# Edits to a minibinder against UbiE

The starting design is a helical minibinder of 94 residues, modelled against the ubiquinone/menaquinone biosynthesis C-methyltransferase UbiE from Rhodopseudomonas palustris. Its fourth and fifth helices lie against a largely hydrophobic surface. All structures here, and every rise or fall in binding, come from computation and have not been checked by experiment.

Target sequence: MTEPGETTHFGYRDVPLDEKQTLVNDVFHSVAGRYDLMNDLMSGGMHRLWKDVMITTLNPPRDDTPFRLLDVAGGTGDISFRAAKASGAGFHSTVCDINTDMLEVGRQRAVERNLDDKVDFVEGNAESLQFDDRSFDAYTIAFGIRNVPRIDLALKEAYRVLKPGSRFLCLEFSSVDVPGLSKLYDLFSFKVIPEIGRVVTGDADSYQYLVESIRKFPKPYDFAEMMRDAGFARANWQVMSGGIVALHSGWRL

Starting binder: DLKKELKKYFEDEDDPEFAKYMKELFKALEKGDFEKFFEVFAEYLIEYEGVDPKYAKEIVEVLKKVLKKLSPEERKDFLLFIIYLLFMEHVERR

Structure prediction before any mutation:
């Protein structure tokens, strides 16, 4: 019926770690380590390259110019830390996510990297953000928007919180149209990813949901129309890796 | 087909070390020698990509467990997709 993982908070049995689910302990020891391994396995390590393209496109100021980033669904802060390293002294980012465990990992990482004065972490919902109108110089969302129940509301909130002249960037899995590649990507998506999830985290169902959300996500043309409906100008996109991922861009002018 | 296109790219590849690894992976795939495939893949991760050897071993062990859950035809498709991801990472890094 339901199969919660032994390391999850639901249905937990008392299993001594020394008799181990050796897989869990041998693979990684922390929530952060499990996320990194899953990202690498799901993308063949390419998520780092895609995120680097996002930061290059963001192109934050390298001088003392104030620049406030809102990093929505930012999790443990990877985009914000990358942006901070690419930025000058005026940079600040707010990571906003609904997952408080990931936010706490992010706060710890910020301290460890001496970035806690440049990056902060708040709980929040993309569909209804707690921030004032016209508060941010940029809005990024990486591998998170597919999980938002009402994407149109999230896009309107992204528009609302951005200053005029500011940019929206969205990095998200997309669709593959190349026939030979699409067959392999379907196998990877529907059989391999859930099984990786089972082996690494004990939770195949969350990864089956992830795959389904990727397939339901609007194609780039349709997403650009949704962005225009929310008010963004110059909505466009750049596909990467044969269409596996797209970087979407729009401006509040 | 995708297999032929990838082989063409590897024959024209300017990086001889990358090309060598891709050719060895294809050879193991075509022979159905999955043990050799993952041996070469681990070596690629460690020697070419500079991945920590312990982390590379963990990656390979997960993929081997996944492979065992696949049909024989699916196993070849899975390994071909791995080669595709390595190729795309190589091309997009440049």
């Amino acid at each position: 019926m339901t199969e919660p993982g032994e390391t999850t908070h639901f249905g937990y049995r008392d299993v001594p770690l020394d008799e181990k689910q050796t897989l869990v302990n041998d693979v990684f020891h922390s929530v952060a380590g499990r996320y990194d391994l899953m990202n690498d396995l799901m993308s063949g390590g390419m998520h780092r390259l895609w995120k680097d393209v996002m930061i290059t496109t963001l192109n934050p100021p390298r001088d003392d110019t104030p620049f406030r980033l809102l990093d929505v669904a930012g999790g443990t802060g990877d985009i914000s830390f990358r942006a901070a390293k690419a930025s000058g002294a005026g940079f600040h980012s707010t990571v906003c996510d609904i997952n408080t465990d990931m936010l706490e990992v992010g706060r710890q990482r910020a301290v460890e990297r001496n970035l806690d004065d440049k990056v902060d972490f708040v709980e929040g919902n993309a569909e209804s953000l707690q921030f004032d109108d016209r508060s941010f110089d940029a809005y990024t969302i990486a591998f998170g928007i597919r999980n938002v129940p009402r994407i149109d509301l999230a896009l309107k909130e992204a528009y609302r919180v951005l200053k005029p002249g500011s940019r929206f960037l969205c990095l998200e899995f997309s669709s593959v149209d190349v026939p030979g590649l699409s067959k392999l990507y379907d196998l990877f998506s529907f059989k391999v990813i859930p099984e990786i999830g089972r082996v690494v985290t004990g939770d195949a169902d969350s990864y089956q949901y992830l795959v389904e959300s990727i397939r339901k996500f609007p194609k780039p043309y349709d997403f650009a129309e949704m962005m225009r409906d929310a008010g963004f100008a110059r909505a466009n996109w750049q596909v990467m890796s044969g269409g596996i991922v797209a970087l979407h861009s729009g401006w509040r002018l | 087909d995708l297999k032929k296109e990838l082989k063409k790219y590897f024959e024209d590849e300017d990086d001889p070390e990358f090309a060598k690894y891709m050719k060895e992976l294809f050879k193991a795939l075509e022979k159905g020698d999955f043990e050799k495939f993952f041996e070469v893949f681990a070596e690629y991760l460690i020697e070419y990509e500079g991945v920590d050897p312990k982390y590379a071993k963990e990656i390979v062990e997960v993929l081997k467990k996944v492979l065992k859950k696949l049909s024989p035809e699916e196993r070849k498709d899975f390994l071909l997709f791995i080669i595709y991801l390595l190729f795309m990472e190589h091309v997009e890094r440049r």

The binder's fourth helix runs past the target's Leu37, Leu41 and Val199. Its fifth crosses the target's Leu184 and Phe188 and ends near Met46 and Ser241, while the first helix touches Leu181. Each design adds edits to the current lead, the best design so far, which is initially this one.

## V66T and F81S

The binder's Val66 rests on the target's Val192, Glu195 and Ile196, and its Phe81 sits among Leu181, Leu184, Tyr185, Phe188 and Ile244. What happens when threonine and serine take their places?

The result is a large predicted loss, and the edits are dropped. No reliable bound arrangement emerges. Both edits put hydroxyl groups into greasy surroundings, and serine also removes a whole ring. Either could be responsible.

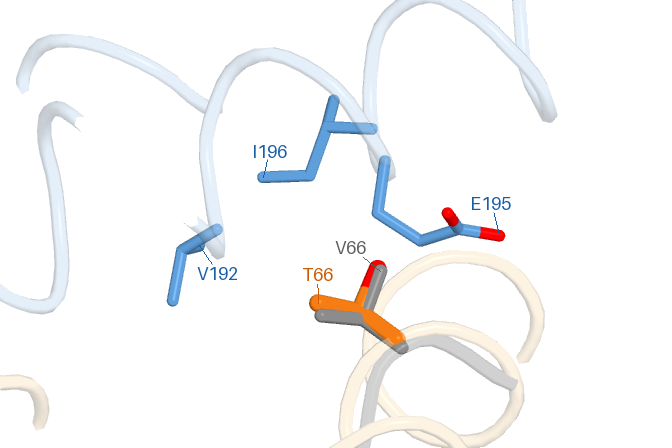
V66T beside the target's Val192, Glu195 and Ile196, with the old side chain gray, the new one orange and target residues blue. In every panel, a dashed line is a polar contact in that particular model; the description keeps to bonds found in a majority of the models.

## K69R and E89L

Lys69 in the fourth helix lies against the target's Glu195, and Glu89 in the fifth against its Met46. How do arginine and leucine compare?

Predicted binding is essentially unchanged, so the current lead stays. Arg69 forms a salt bridge with Glu195 but also approaches the target's Arg198, and the attraction and repulsion may cancel. Leu89 simply keeps the Met46 contact.

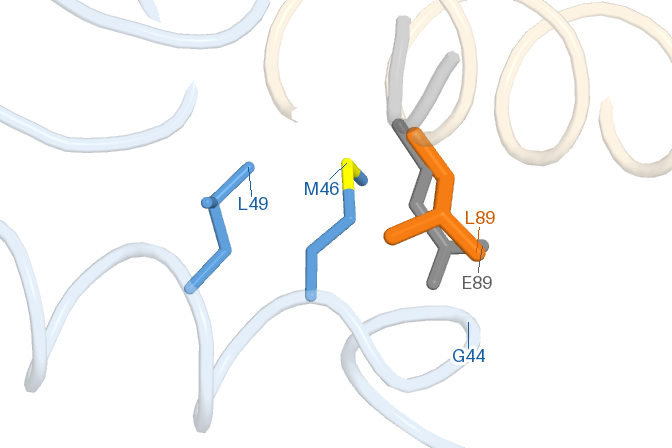
E89L with the target's Gly44, Met46 and Leu49.

## Y55R

The binder's Tyr55 leans on the target's Leu37 and hydrogen-bonds to Asp40. What does arginine do here?

It brings a predicted loss and is not kept. Arg55 still touches Leu37 and forms a salt bridge with Asp40, while the binder's Val62 picks up the target's Ile196. The charge pair apparently cannot replace a rigid ring that offers both a nonpolar face and a hydrogen bond.

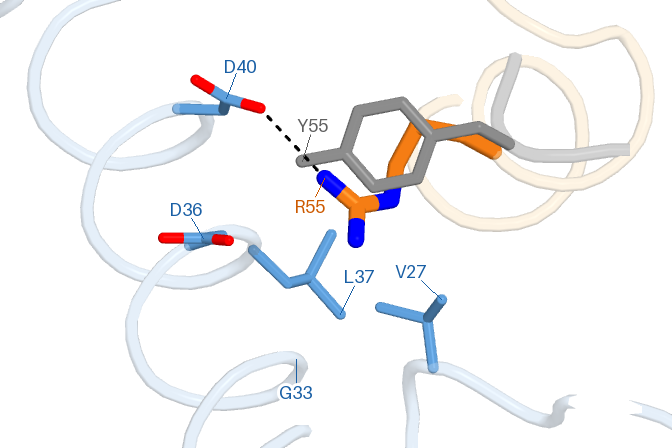
Y55R near the target's Asp36, Leu37 and Asp40.

## L2Y and E92A

Leu2 in the first helix touches the target's Leu181. Glu92, near the binder's other end, lies against the target's Ser241 and hydrogen-bonds to its side chain and backbone. How does the design fare with tyrosine and alanine, respectively?

The predicted loss is large, and both edits are discarded. The binder shifts on the target: Tyr2 moves to Leu184, Ala92 only grazes Leu49, and the binder's Tyr84 loses its hydrogen bond to the Ser241 backbone. Alanine may be too small to hold this end in place, though the tyrosine could also contribute.

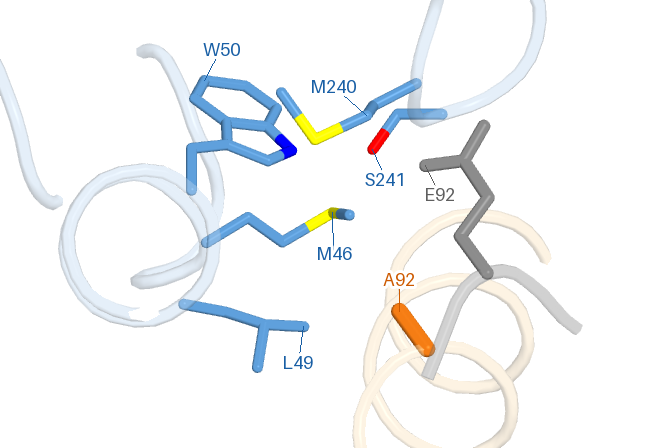
E92A with the target's Met46, Leu49, Trp50 and Ser241.

## E74Q and L85P

In the fifth helix, Glu74 touches the target's Leu187 and forms a salt bridge with Lys191, while Leu85 meets Met46. What follows from glutamine at the first position and proline at the second?

A large predicted loss follows, with no dependable placement of the binder, and the current lead stands. Proline lacks the backbone NH that a helix needs and probably distorts this one. Glutamine also gives up the charge pair, so the causes cannot be separated.

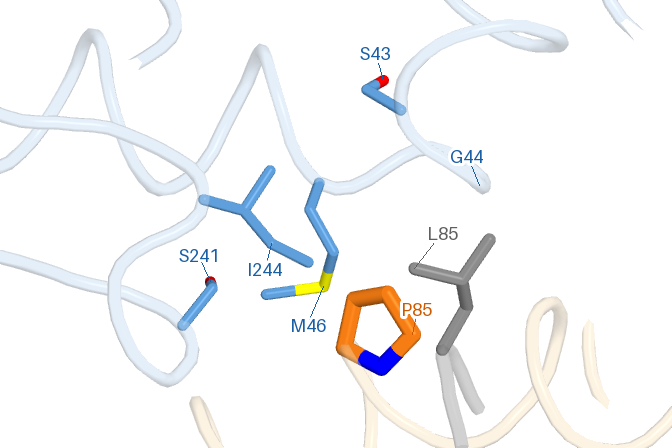
L85P near the target's Gly44, Met46 and Ile244.

## L2F and M88A

The binder's Leu2 touches the target's Leu181, and its Met88 lies against Met46 and Ser241. What is the effect of enlarging the first to phenylalanine and trimming the second to alanine?

This pair gives a predicted gain and becomes the current lead. Phe2 spreads over Gly180, Leu181 and Leu184, and Ala88 retains Met46. The binder's Glu58 also comes against the target's Leu37. Broader hydrophobic coverage by the ring is a plausible reason, but the trimming may help too.

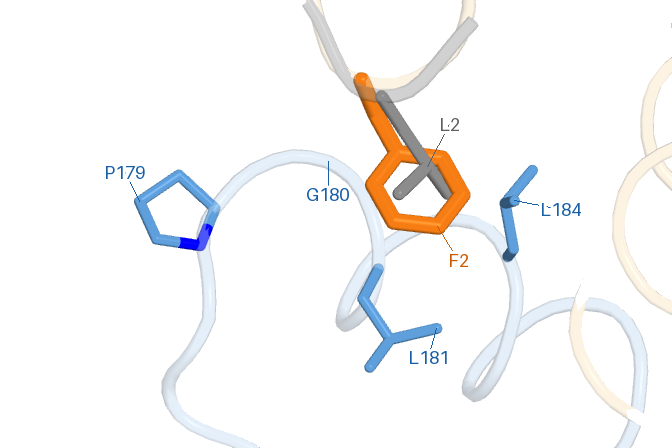
L2F beside the target's Gly180, Leu181 and Leu184.

## E58V and E89H

Glu58 now rests on the target's Leu37, and Glu89 on its Met46. How do valine and histidine perform in their places?

Together they yield a predicted gain, and both join Phe2 and Ala88 in the current lead. Val58 contacts Val27, Phe28 and Leu37, while His89 covers Gly45, Met46 and Leu49. Elsewhere, the binder's Ile59, Glu61 and Phe78 reach the target's Leu41, Leu23 and Phe188, respectively, though Tyr55 keeps only its hydrogen bond with Asp40 and no longer packs against it.

Both edits take a negative charge away from a nonpolar surface. Since leucine at 89 came with no net gain, the benefit may lie in the valine or in histidine's wider coverage.

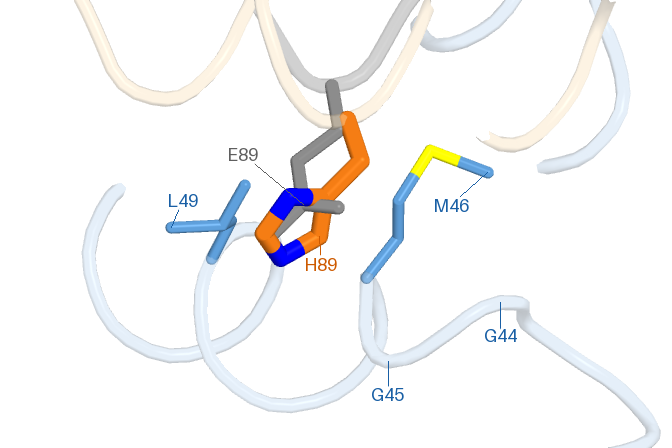
E89H with the target's Gly45, Met46 and Leu49.

## V51Y and Y55R

Val51, in a binder loop, has no lasting contact with the target. Tyr55 now touches the target's Phe28 and Leu37 and hydrogen-bonds to Asp40. What happens with tyrosine in the loop and arginine at 55?

The outcome is a predicted loss, and neither edit stays. Tyr51 makes no lasting contact either. Arg55 keeps Phe28 and forms salt bridges with Asp36 and Asp40, but leaves Leu37 and sits near the target's positive Arg48. The binder's Val62 gains Ile196, while its Phe78 loses Phe188. As with Y55R alone, salt bridges seem a poor trade for the ring.

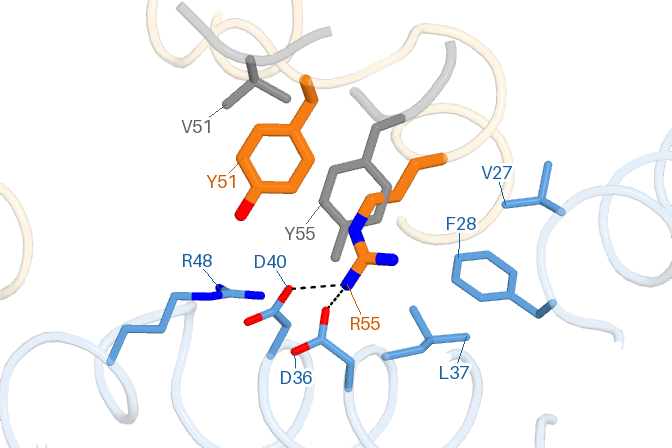
Y55R and V51Y, with the target's Phe28, Asp36, Leu37, Asp40 and Arg48.

## K65W and L85M

The binder's Lys65 lies on the target's Val199, and its Leu85 now meets Gly44. What do tryptophan and methionine change?

There is no clear predicted gain or loss, and the current lead is retained. Trp65 touches Val15, Glu195 and Val199, and Met85 moves to Met46 and Ile244. The binder's Val62 and Glu92 add contacts with Ile196 and Met46, respectively. These extra contacts do not explain the level result.

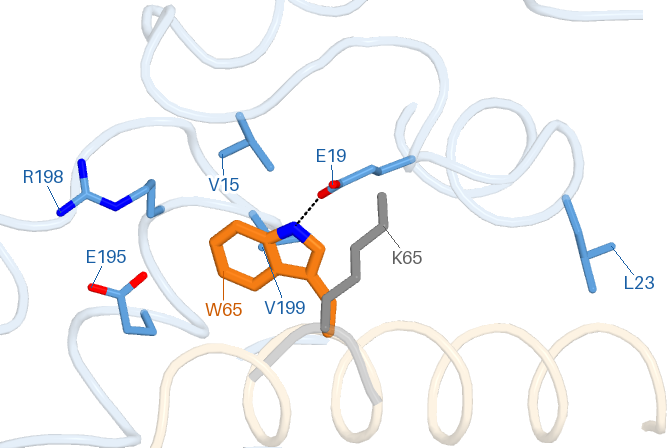
K65W near the target's Val15, Glu195 and Val199.

## E92D

The binder's Glu92 still lies against the target's Ser241, hydrogen-bonding to its side chain and backbone. Aspartate has the same charge and is one carbon shorter. How much does that matter?

It causes a large predicted loss and is set aside. Asp92 keeps the hydrogen bonds but no longer packs against Ser241, which the binder's Ala88 now touches. The hydrogen bonds alone appear insufficient. Perhaps the shorter side chain offers too little nonpolar surface and holds its charge awkwardly near the target's hydrophobic residues.

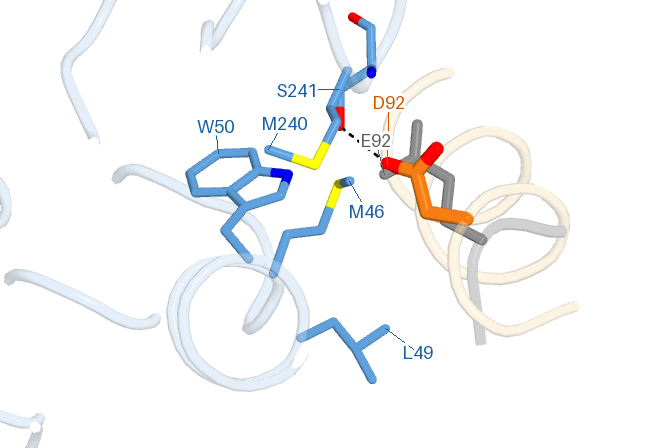
E92D with the target's Met46, Leu49, Trp50 and Ser241.

## Y84H and E92D

The binder's Tyr84 touches the target's Leu181 and hydrogen-bonds to the backbone of Ser241 and Gly242, the loop that Glu92 also binds. What comes of histidine at 84 together with aspartate at 92?

Again there is a large predicted loss, leaving the current lead in place. His84 keeps Leu181 but loses the backbone bonds. Asp92 touches Leu49 and bonds to the Ser241 side chain without its backbone. The binder's Ala88 gains Ser241, and its Glu61 loses Leu23. Because E92D alone is so costly, histidine's share is unclear.

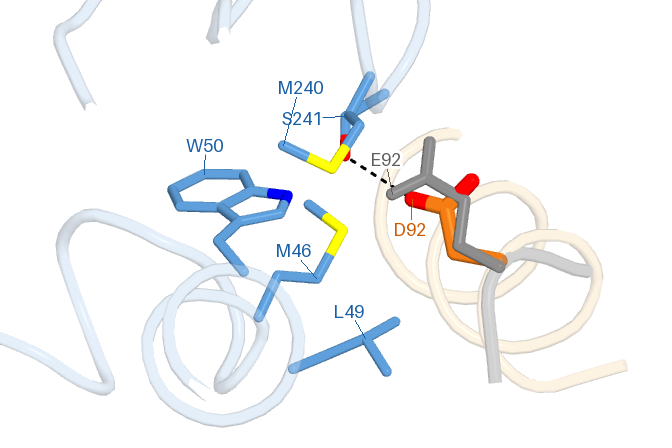
E92D, made alongside Y84H, near the target's Leu49 and Ser241.

## E11D and K65I

Glu11 in the first helix has no persistent target contact, and Lys65 rests on the target's Val199. How do aspartate and isoleucine compare?

The prediction stays about level, and the edits are not carried forward. Asp11 remains out of contact, and Ile65 touches Val199 as lysine did. Taken with the tryptophan design, this suggests that position 65 accepts quite different side chains.

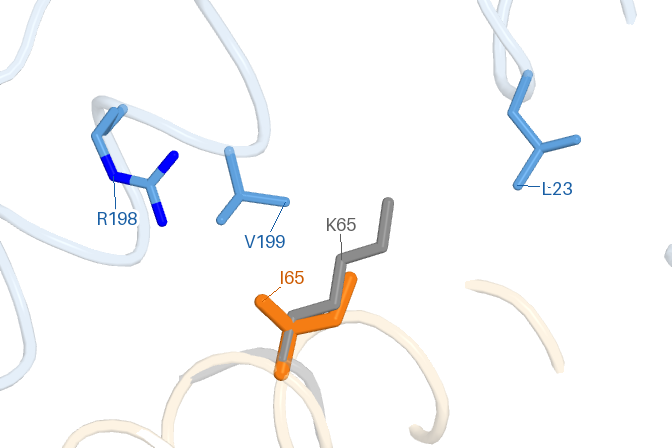
K65I beside the target's Leu23, Arg198 and Val199.

## E92L

The binder's Glu92 packs against and hydrogen-bonds to the target's Ser241. What happens when leucine, whose side chain forms no hydrogen bonds, replaces it?

This single edit produces a predicted gain and enters the current lead. Leu92 leaves Ser241 for Met46, Leu49 and Trp50, and the binder's Leu85 gains Phe188. Covering that hydrophobic patch seems to be worth more than the lost bonds. This reading fits the other edits here: alanine is too small for the patch, and aspartate is short and charged.

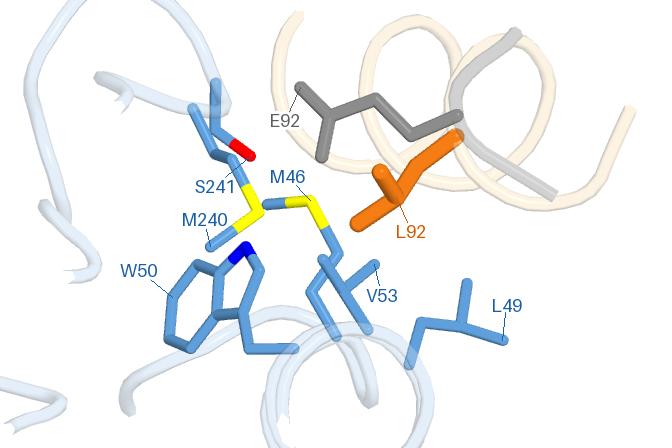
E92L with the target's Met46, Leu49, Trp50 and Ser241.

## I59M and L85Q

The binder's Ile59 touches the target's Leu41, while its Leu85 contacts Gly44 and Phe188. What do methionine and glutamine bring?

They bring a predicted loss and are left out. Met59 keeps Leu41. Gln85 keeps Gly44 and hydrogen-bonds to the backbone of the target's Met42, but loses Phe188. A polar amide probably suits this spot less well than leucine or methionine, although the edit at 59 may share the cost.

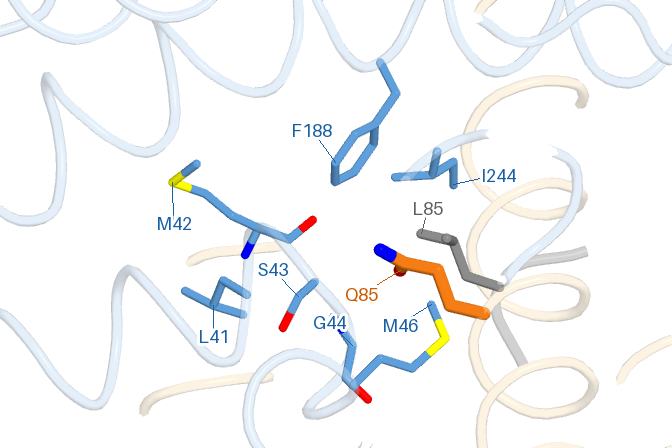
L85Q near the target's Met42, Gly44 and Phe188.

## The best design

The best design carries L2F, E58V, M88A, E89H and E92L. It shows a large predicted gain over the start, and its interface is modelled with confidence.

Final binder: DFKKELKKYFEDEDDPEFAKYMKELFKALEKGDFEKFFEVFAEYLIEYEGVDPKYAKVIVEVLKKVLKKLSPEERKDFLLFIIYLLFAHHVLRR

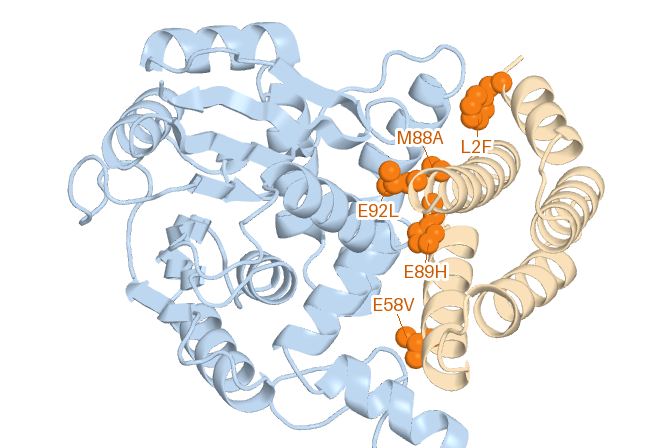
The whole final complex, with the target pale blue, the binder pale orange and the side chains that differ from the start as orange spheres.

## What this target wants from a binder

The predictions favor broad hydrophobic coverage. In the binder's fourth helix, Val58, Ile59, Val62, Leu63 and Val66 cover a stretch from the target's Phe28, Leu37 and Leu41 to Ile196 and Val200. In the fifth, Phe78, Leu80, Phe81 and Leu85 gather around the target's Leu184 and Phe188. The clearest single preference is for leucine at 92, against Met46, Leu49 and Trp50. Phe2, Val58, Ala88 and His89 are favored only as members of pairs.

Among polar contacts, the predictions favor Tyr55, whose ring packs while its hydroxyl bonds to the target's Asp40. The best design also retains Tyr84 against the backbone of Ser241 and Gly242, and salt bridges from Glu74 and Asp77 to the target's Lys191 and Lys183, though none was tested alone. Position 65 appears tolerant.

The predictions argue against arginine at 55 and aspartate at 92. With less certainty, because the edits were paired, they also disfavor alanine at 92, small polar residues at 66 and 81, and proline or glutamine at 85. On this surface, a new salt bridge or hydrogen bond is not expected to make up for lost hydrophobic packing.